The target is an SRPBCC domain-containing protein from Bacteroidota.

Target sequence: MSTNKVSKETPLIIVRQFDATKNVVFDAFTNPEAMAQWWGPADYPTTVVSMDFKPGGLFHYKMEANGKVMYGRFIYGQIQQPDMLEFTDSFSDENAGIIRAPFSATWPLEIFNQLTFTEEDGKTTITFSGYPVNATEEETETFSTAQAGIKQGFAGTFNQLDTFLKNK

Starting minibinder sequence: DDDDDEEDRIAMFRAAVAAAGGGLYVEDVFDDAVDRFREESGDIDSPEDWEELFFMILEIYEEREEQ

In silico complex, binder last:
């Protein structure tokens, strides 16, 4: 499908609209109770280990399957509430240290993400952009090959956000 | 039973792939990949088998976009 190399200059782009105002949509990213309800896949709900929503802060979370635990983390970058949010995403251990993904030796250790929020007529559009950082050529290639899967995964995650917003 | 151990490994693999890239997991894509792997290679055993399964998942996503 796409052989286009993902980089800061040509990032993965996902665009999704929600039937809610910008402040309401942004607020779903700002607290652990909200994040626990919508972040991640429906079959493996997120449990928040800790969440410090500020520049440089840590969001540490886990998913459980058959009694075994997988951790992930964000380190927040710039935050311009309610317009923009940045974070670097990684697999982590139980102490929030970066670890390599268990399914591929070439999955990037760190993925930088930026979300922008724009509102028109009471509806909010999120523009998500992402690219690997500090990545080898092989890691960039693996991420670039995964673009189709990442887009489909985020479609599912954003469907959960849409459901969360509707139940408000 | 060895089936229980494999089910645990598959469940952890699903969770890990799901955590990647904002929820990289779609159940029917995963099931298709497992079926293809078992048909071609048999049991999913070594770390190399799990990585091969991951790349089969990525291939199936690409196939869906090309159609």
């Amino acid at each position: 499908m796409s052989t286009n190399k993902v980089s800061k200059e040509t990032p993965l782009i996902i665009v999704r609209q929600f039937d809610a105002t910008k402040n309401v949509v942004f607020d779903a990213f700002t607290n652990p109770e909200a994040m626990a309800q919508w972040w991640g896949p429906a079959d493996y709900p997120t449990t928040v280990v800790s969440m410090d929503f500020k520049p440089g802060g840590l969001f540490h979370y886990k998913m459980e399957a058959n009694g075994k635990v997988m951790y992930g983390r964000f380190i927040y970058g710039q935050i311009q509430q309610p317009d923009m949010l940045e974070f670097t995403d990684s697999f982590s251990d139980e102490n929030a240290g970066i670890i390599r993904a268990p399914f591929s030796a070439t999955w990037p250790l760190e993925i930088f993400n930026q979300l922008t929020f724009t509102e028109e007529d009471g509806k909010t559009t999120i523009t998500f952009s992402g690219y690997p950082v500090n990545a080898t050529e092989e890691e960039t290639e693996t991420f670039s090959t995964a673009q189709a899967g990442i887009k489909q995964g985020f479609a599912g995650t954003f469907n959960q956000l849409d459901t969360f917003l509707k139940n408000k | 039973d060895d089936d229980d151990d494999e089910e645990d490994r598959i469940a952890m693999f699903r969770a890990a792939v799901a955590a990647a890239g904002g929820g990289l997991y779609v159940e029917d894509v995963f099931d298709d990949a497992v079926d293809r792997f078992r048909e071609e290679s048999g049991d999913i055993d070594s770390p190399e088998d799990w990585e091969e399964l991951f790349f089969m998942i990525l291939e199936i996503y690409e196939e869906r976009e090309e159609q």

All the structures and outcomes here come from computation, and none has been measured in an experiment.

Is there a gain, a loss or no change from editing the binder's Ala11 to Gln? No real change is predicted. Ala11, in the first helix, rests against Asn66 in a target loop, and the longer, polar Gln only grazes that residue. Its amide finds no hydrogen-bond partner on the target, and the starting design stays the running best.

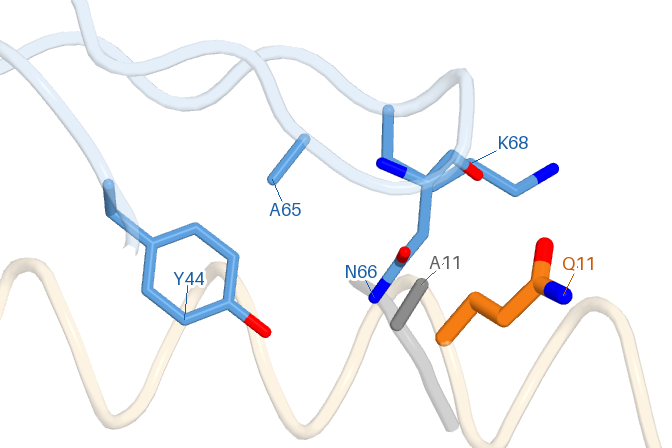
Ala11 to Gln near the target's Asn66 and Lys68, with the old side chain in gray, the new one in orange and target residues in blue. These views use one predicted model apiece and draw its polar contacts as dashes; the text goes by what most predictions agree on, which may be fewer bonds.

Is editing the binder's Glu51 to Ser predicted to strengthen or weaken binding? To weaken it. From the third helix, Glu51 lies against the target's Ser104 and hydrogen-bonds to both it and the backbone of Ala105. With Ser, the complex cannot be modelled reliably. Ser is probably too short to make those bonds, so Glu stays.

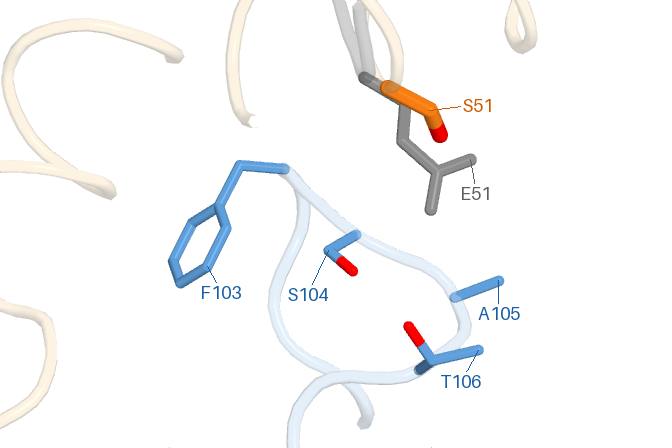
Glu51 to Ser beside the target's Ser104 and Ala105.

Do the binder edits Met12 to Arg, Leu24 to Val and Glu27 to Met reduce its affinity? Yes, sharply in the prediction, and the binder's placement becomes uncertain. Met12 sat against the target's Lys68 and Met70, Leu24 against Gly149 and Ile150, and Glu27 near the similarly charged Asp43. Arg may be repelled by Lys68 and Val may fall short, but the effects cannot be separated. All three are dropped.

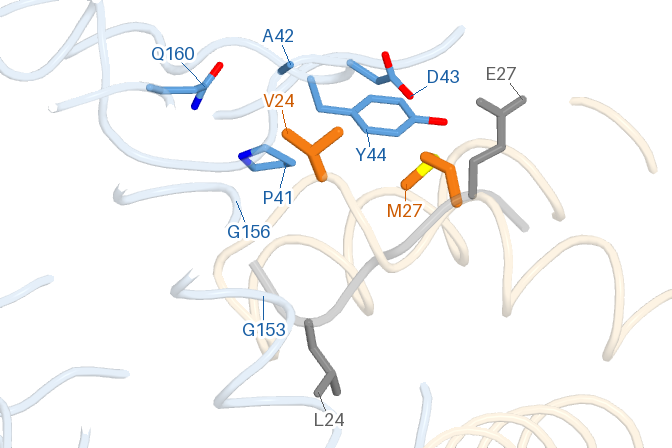
Leu24 to Val and Glu27 to Met, overlaid on the earlier pose, with the target's Asp43, Tyr44 and Gly153.

With its Ala15 edited to Leu, does the binder hold the target more tightly than the running best does? Yes, more tightly, the model predicts. Ala15, in the first helix, touched only the target's Tyr44. Leu keeps that contact and extends to Met63, Lys68, Val69 and Met70 on the target's strands. It seems to fill a largely greasy space that a methyl group left open, and this design becomes the running best.

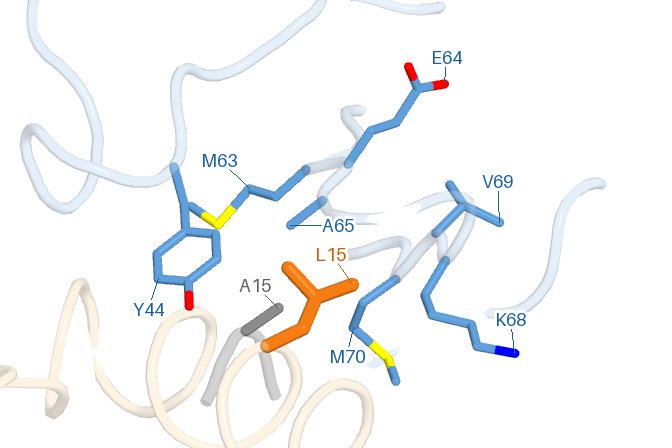
Ala15 to Leu among the target's Tyr44, Met63, Lys68, Val69 and Met70.

Put plainly, does editing the binder's Phe54 to Tyr help or harm binding? It harms predicted binding badly. Phe54, in the third helix, nestles against the target loop carrying Phe103, Ser104 and Trp107, while the Tyr design has no dependable placement. The only addition is a hydroxyl, which may be costly to bury among aromatic rings. Phe is kept.

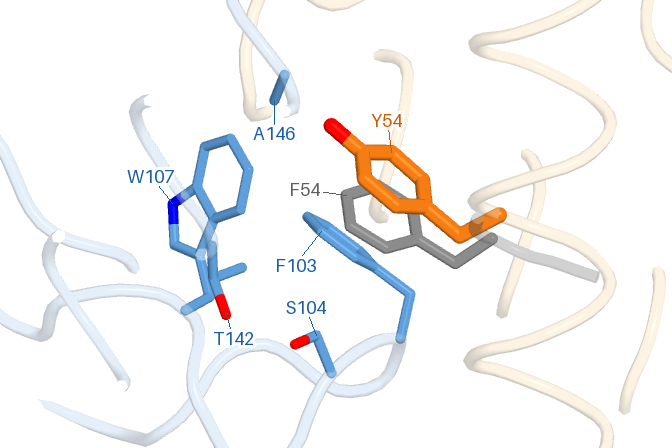
Phe54 to Tyr beside the target's Phe103, Ser104 and Trp107.

Gain, loss or no change from the binder edits Ala19 to Leu, Phe54 to Tyr and Phe55 to Trp? A predicted loss. Leu19 reaches beyond the target's Phe91 to Tyr61, Met63, Met70 and Tyr71, and Trp55 trades the target's Thr142 for Thr145 and Ala146. Tyr54 can be placed this time, against Phe103 and Trp107, but it leaves Ser104, and the binder's Glu51 loses its bond to the target's Ala105. Disturbing that loop may outweigh the added packing. None of the edits is kept.

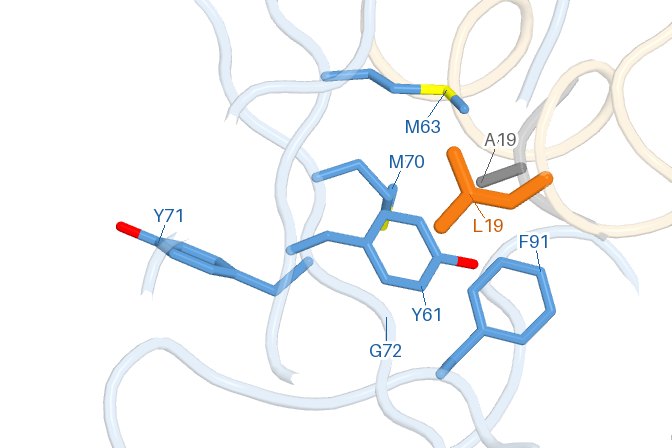
Ala19 to Leu with the target's Tyr61, Met63, Met70, Tyr71 and Phe91.

Should editing the binder's Leu58 to Tyr strengthen or weaken binding? It is predicted to weaken it greatly. Leu58, in the third helix, meets Thr145 and Ala146 on a target helix, and with Tyr no convincing complex emerges. A long, rigid ring may not fit where the helices approach so closely. Leu stays.

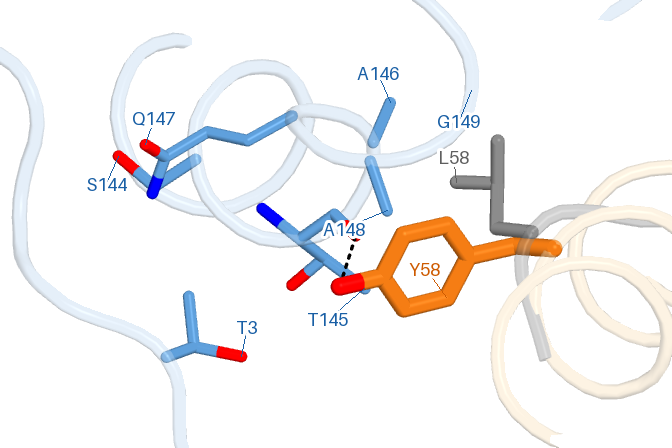
Leu58 to Tyr facing the target's Thr145 and Ala146.

Is affinity reduced by the binder edits Phe13 to Leu, Arg14 to Phe and Ala16 to Leu? Yes, computed affinity falls. In the first helix, Phe13 touched the target's Phe103, Arg14 brushed Tyr44, and Ala16 tucked against Pro102 and Phe103. None of the replacements holds a lasting contact, and the binder's Tyr25 also leaves the target's Tyr44. The helix may have shifted, though no single edit can be blamed. The running best stands.

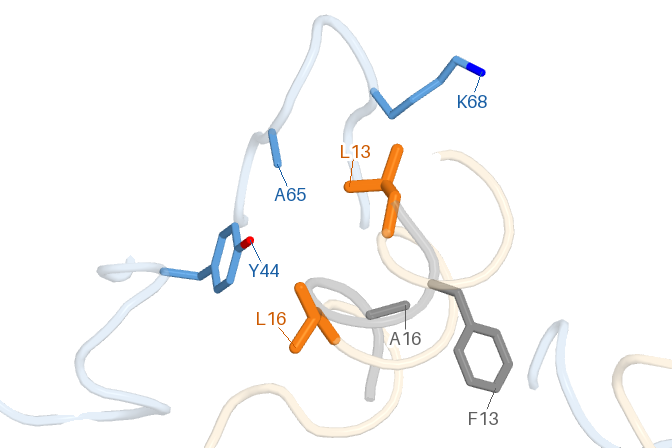
Ala16 to Leu and Phe13 to Leu, with the old binder overlaid on the new pose and the target's Tyr44, Ala65 and Lys68 drawn.

Does editing the binder's Ala18 to Leu give tighter binding than the running best? No, looser binding is predicted. Ala18 touched the target's Tyr44, and Leu adds Pro41 in the same loop. However, the binder's Leu15 gives up the target's Lys68 and Val69 while gaining Glu64, and the binder's Tyr25 loses Tyr44. The extra bulk seems to unseat its neighbours, so Ala remains.

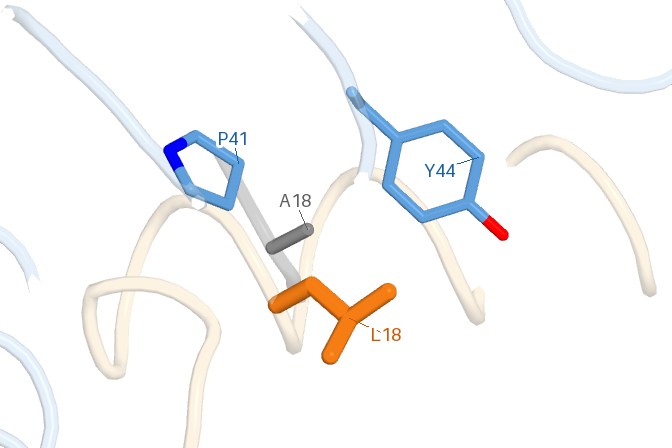
Ala18 to Leu beside the target's Pro41 and Tyr44.

Does editing the binder's Glu27 to Arg help or harm? It helps, according to the prediction. Glu27, in the second helix, put a negative charge near the target's Asp43, and Arg forms a salt bridge there instead. Turning repulsion into attraction is the likely reason, though other contacts move too: the binder's Ala19 gains a backbone hydrogen bond to the target's Tyr61, while its Ala16 and Ala20 leave the target's Phe103. Arg27 joins Leu15 in the running best.

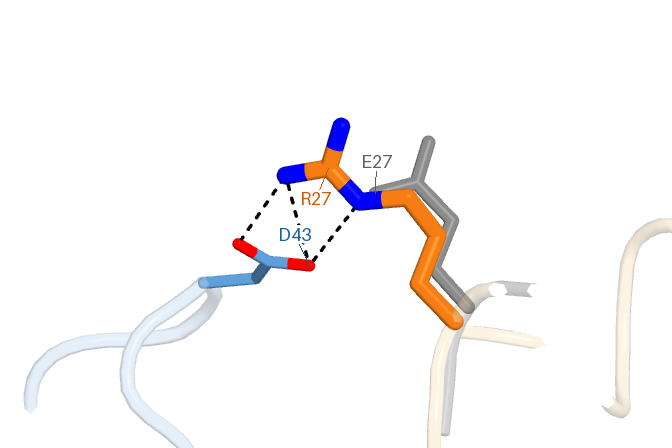
Glu27 to Arg next to the target's Asp43.

Do the binder edits Ala18 to Met, Gly21 to Thr and Tyr25 to Phe bring a gain, a loss or no change? A loss, as modelled. Met18 adds the target's Pro41, and Thr21 meets Gly149 and Ile150, where Gly only skimmed Trp39 and Tyr61. But Phe25 gives up the hold that Tyr had on the target's Pro41, Asp43 and Tyr44. The binder's Leu15 again leaves the target's Lys68 and Val69, hinting at crowding from position 18, although the missing hydroxyl could matter too. The edits are discarded.

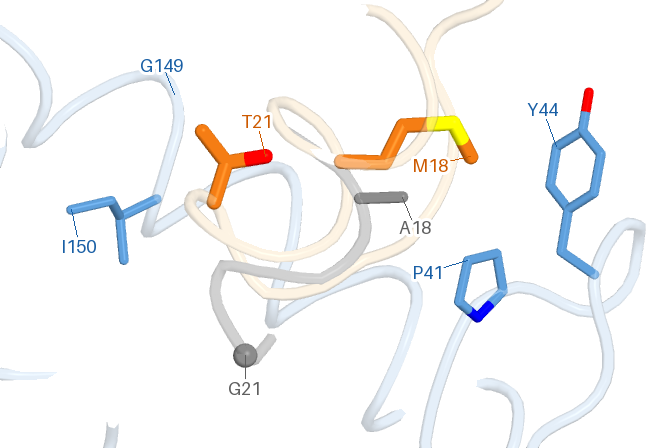
Gly21 to Thr and Ala18 to Met, with the old binder overlaid on the new pose, near the target's Pro41, Tyr44, Gly149 and Ile150.

Are the binder edits Gly22 to Ser, Val26 to Phe and Tyr61 to Phe expected to strengthen or weaken binding? To weaken it. Ser22 keeps the backbone hydrogen bond to the target's Phe154 and adds packing with it and Ile150. Phe26 adds the target's Gly153 to Gln152, and Phe61 matches Tyr's contacts with Ala148, Gly149 and Gln152. These contacts do not explain the loss, and the running best is unchanged.

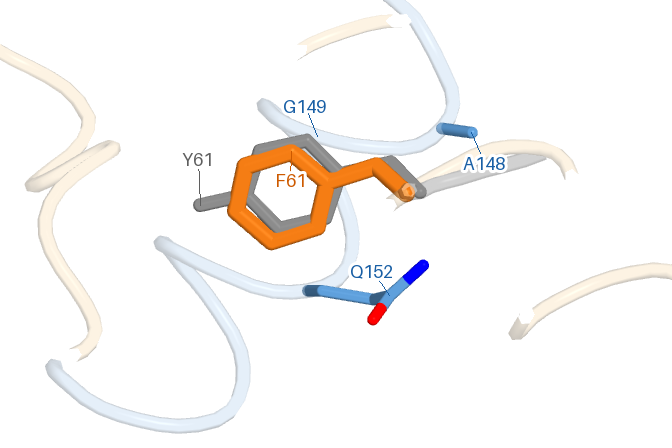
The binder's Tyr61 to Phe against the target's Ala148, Gly149 and Gln152.

Do the binder edits Asp8 to Glu, Gly22 to Ser and Trp50 to Met lower its affinity? No, they raise predicted affinity. Asp8 had no stable partner in the running best, whereas the longer Glu forms a salt bridge with the target's Lys68. Ser22, in the loop after the first helix, swaps the bond to the target's Phe154 for contact with Ile150. Met50 just grazes the target's Phe103, where Trp leaned on Pro102. The salt bridge may contribute, but credit belongs to the set, and all three are carried forward.

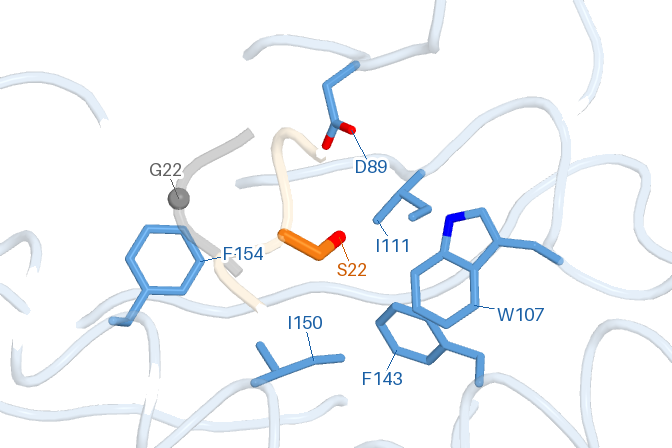
Gly22 to Ser, with the old binder overlaid on the new pose, near the target's Trp107, Ile150 and Phe154.

With the binder edits Ala16 to Ile, Ala20 to Tyr and Leu24 to Ile, is binding tighter than in the running best? No, it is predicted to be much looser. Ile16 keeps the target's Met70, Pro102 and Phe103, and Tyr20 adds Trp107 to Phe91. Yet Ile24 only skims the target's Trp107, Gly149 and Ile150, where Leu sat firmly, and the binder's Val17 loses the target's Phe103. Larger side chains may be propping the surfaces apart, or Ile24 may be the wrong shape. None is kept.

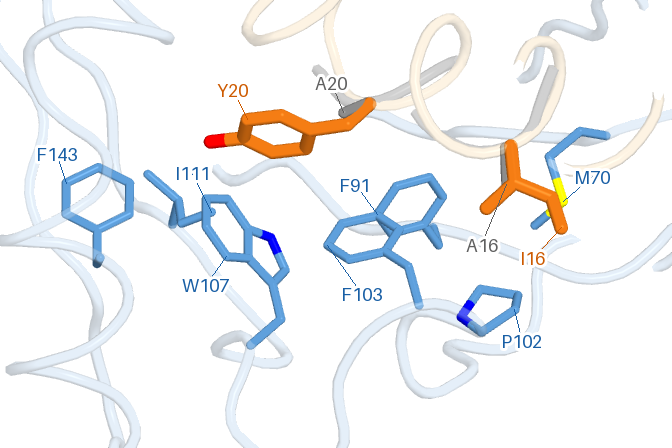
Ala16 to Ile and Ala20 to Tyr among the target's Met70, Phe91, Pro102, Phe103 and Trp107.

Simply put, does editing the binder's Leu58 to Val help or harm? It does heavy harm to predicted binding. Val still touches the target's Thr145 and Ala146, so the contacts say little about why. It is shorter than Leu and less comfortable in a helix, and either could matter. Since Tyr also fared badly, the site appears selective for size and shape. Leu stays.

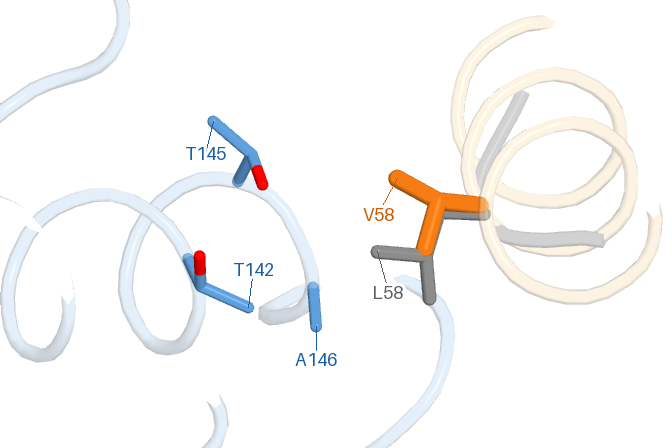
Leu58 to Val near the target's Thr142, Thr145 and Ala146.

Gain, loss or no change from the binder edits Ala20 to Ser, Glu48 to Asp and Tyr61 to Phe? A predicted gain. Ser20 touches the target's Phe103 where Ala touched Phe91, position 48 stays clear of the target, and Phe61 preserves Tyr's contacts. The binder's Gly21 also gains a backbone hydrogen bond to the target's Tyr61. A slight reseating may be responsible, but no edit is isolated, and Phe61 has appeared in a losing design too. All three enter the running best.

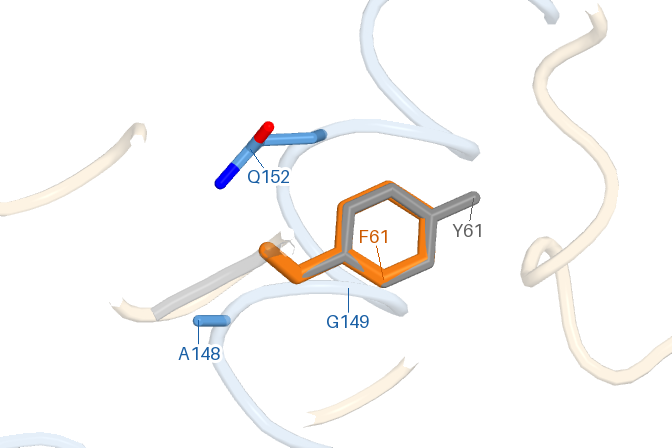
The binder's Tyr61 to Phe alongside the target's Ala148, Gly149 and Gln152.

Is editing the binder's Leu15 to Ile predicted to strengthen or weaken binding? To weaken it. Ile touches the same target residues as Leu: Tyr44, Met63, Glu64, Ala65, Lys68 and Met70. The contacts leave the loss unexplained, though branching next to the backbone may suit this helix or pocket less well. Leu is retained.

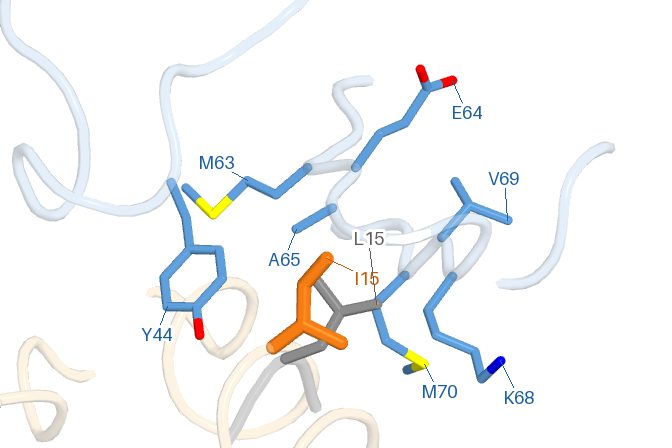
Leu15 to Ile among the target's Tyr44, Met63, Lys68 and Met70.

The best design overall carries Asp8 to Glu, Ala15 to Leu, Ala20 to Ser, Gly22 to Ser, Glu27 to Arg, Glu48 to Asp, Trp50 to Met and Tyr61 to Phe. It is predicted to bind far better than the start, with a confidently modelled interface.

Final sequence: DDDDDEEERIAMFRLAVAASGSGLYVRDVFDDAVDRFREESGDIDSPDDMEELFFMILEIFEEREEQ

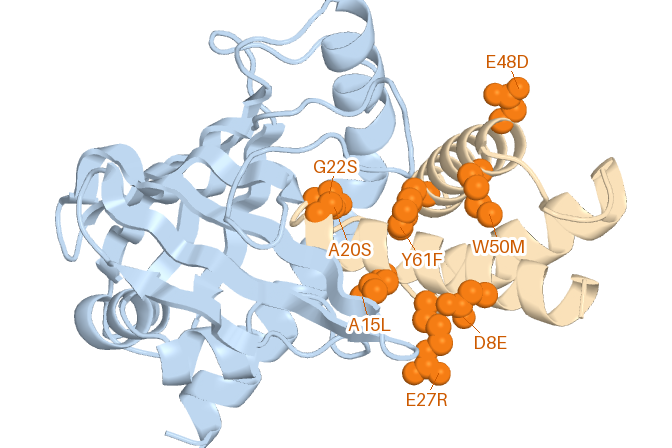
The whole final complex, with the target in pale blue, the binder in pale orange and the side chains that differ from the start as orange spheres.

So what does this target want? The predictions favor Leu at binder position 15, filling the space by the target's Tyr44, Met63 and Met70, and Arg at 27, opposite the target's Asp43. In the third helix they favor Glu51 for hydrogen bonds to the target's Ser104 and Ala105, Phe54 against its Phe103 and Trp107, and Leu58 against its Thr145 and Ala146.

With less certainty, since the evidence comes from combined edits, they favor keeping the binder's Met12, Phe13, Leu24 and Tyr25, with small residues at 16 and 19 to 21. They disfavor bulk at 18, a negative charge at 27, a short side chain at 51, a hydroxyl on the ring at 54, and replacing Leu with Ile at 15 or with Val or Tyr at 58. Extra contacts alone are a poor guide here, because several designs that add them are predicted to bind less well.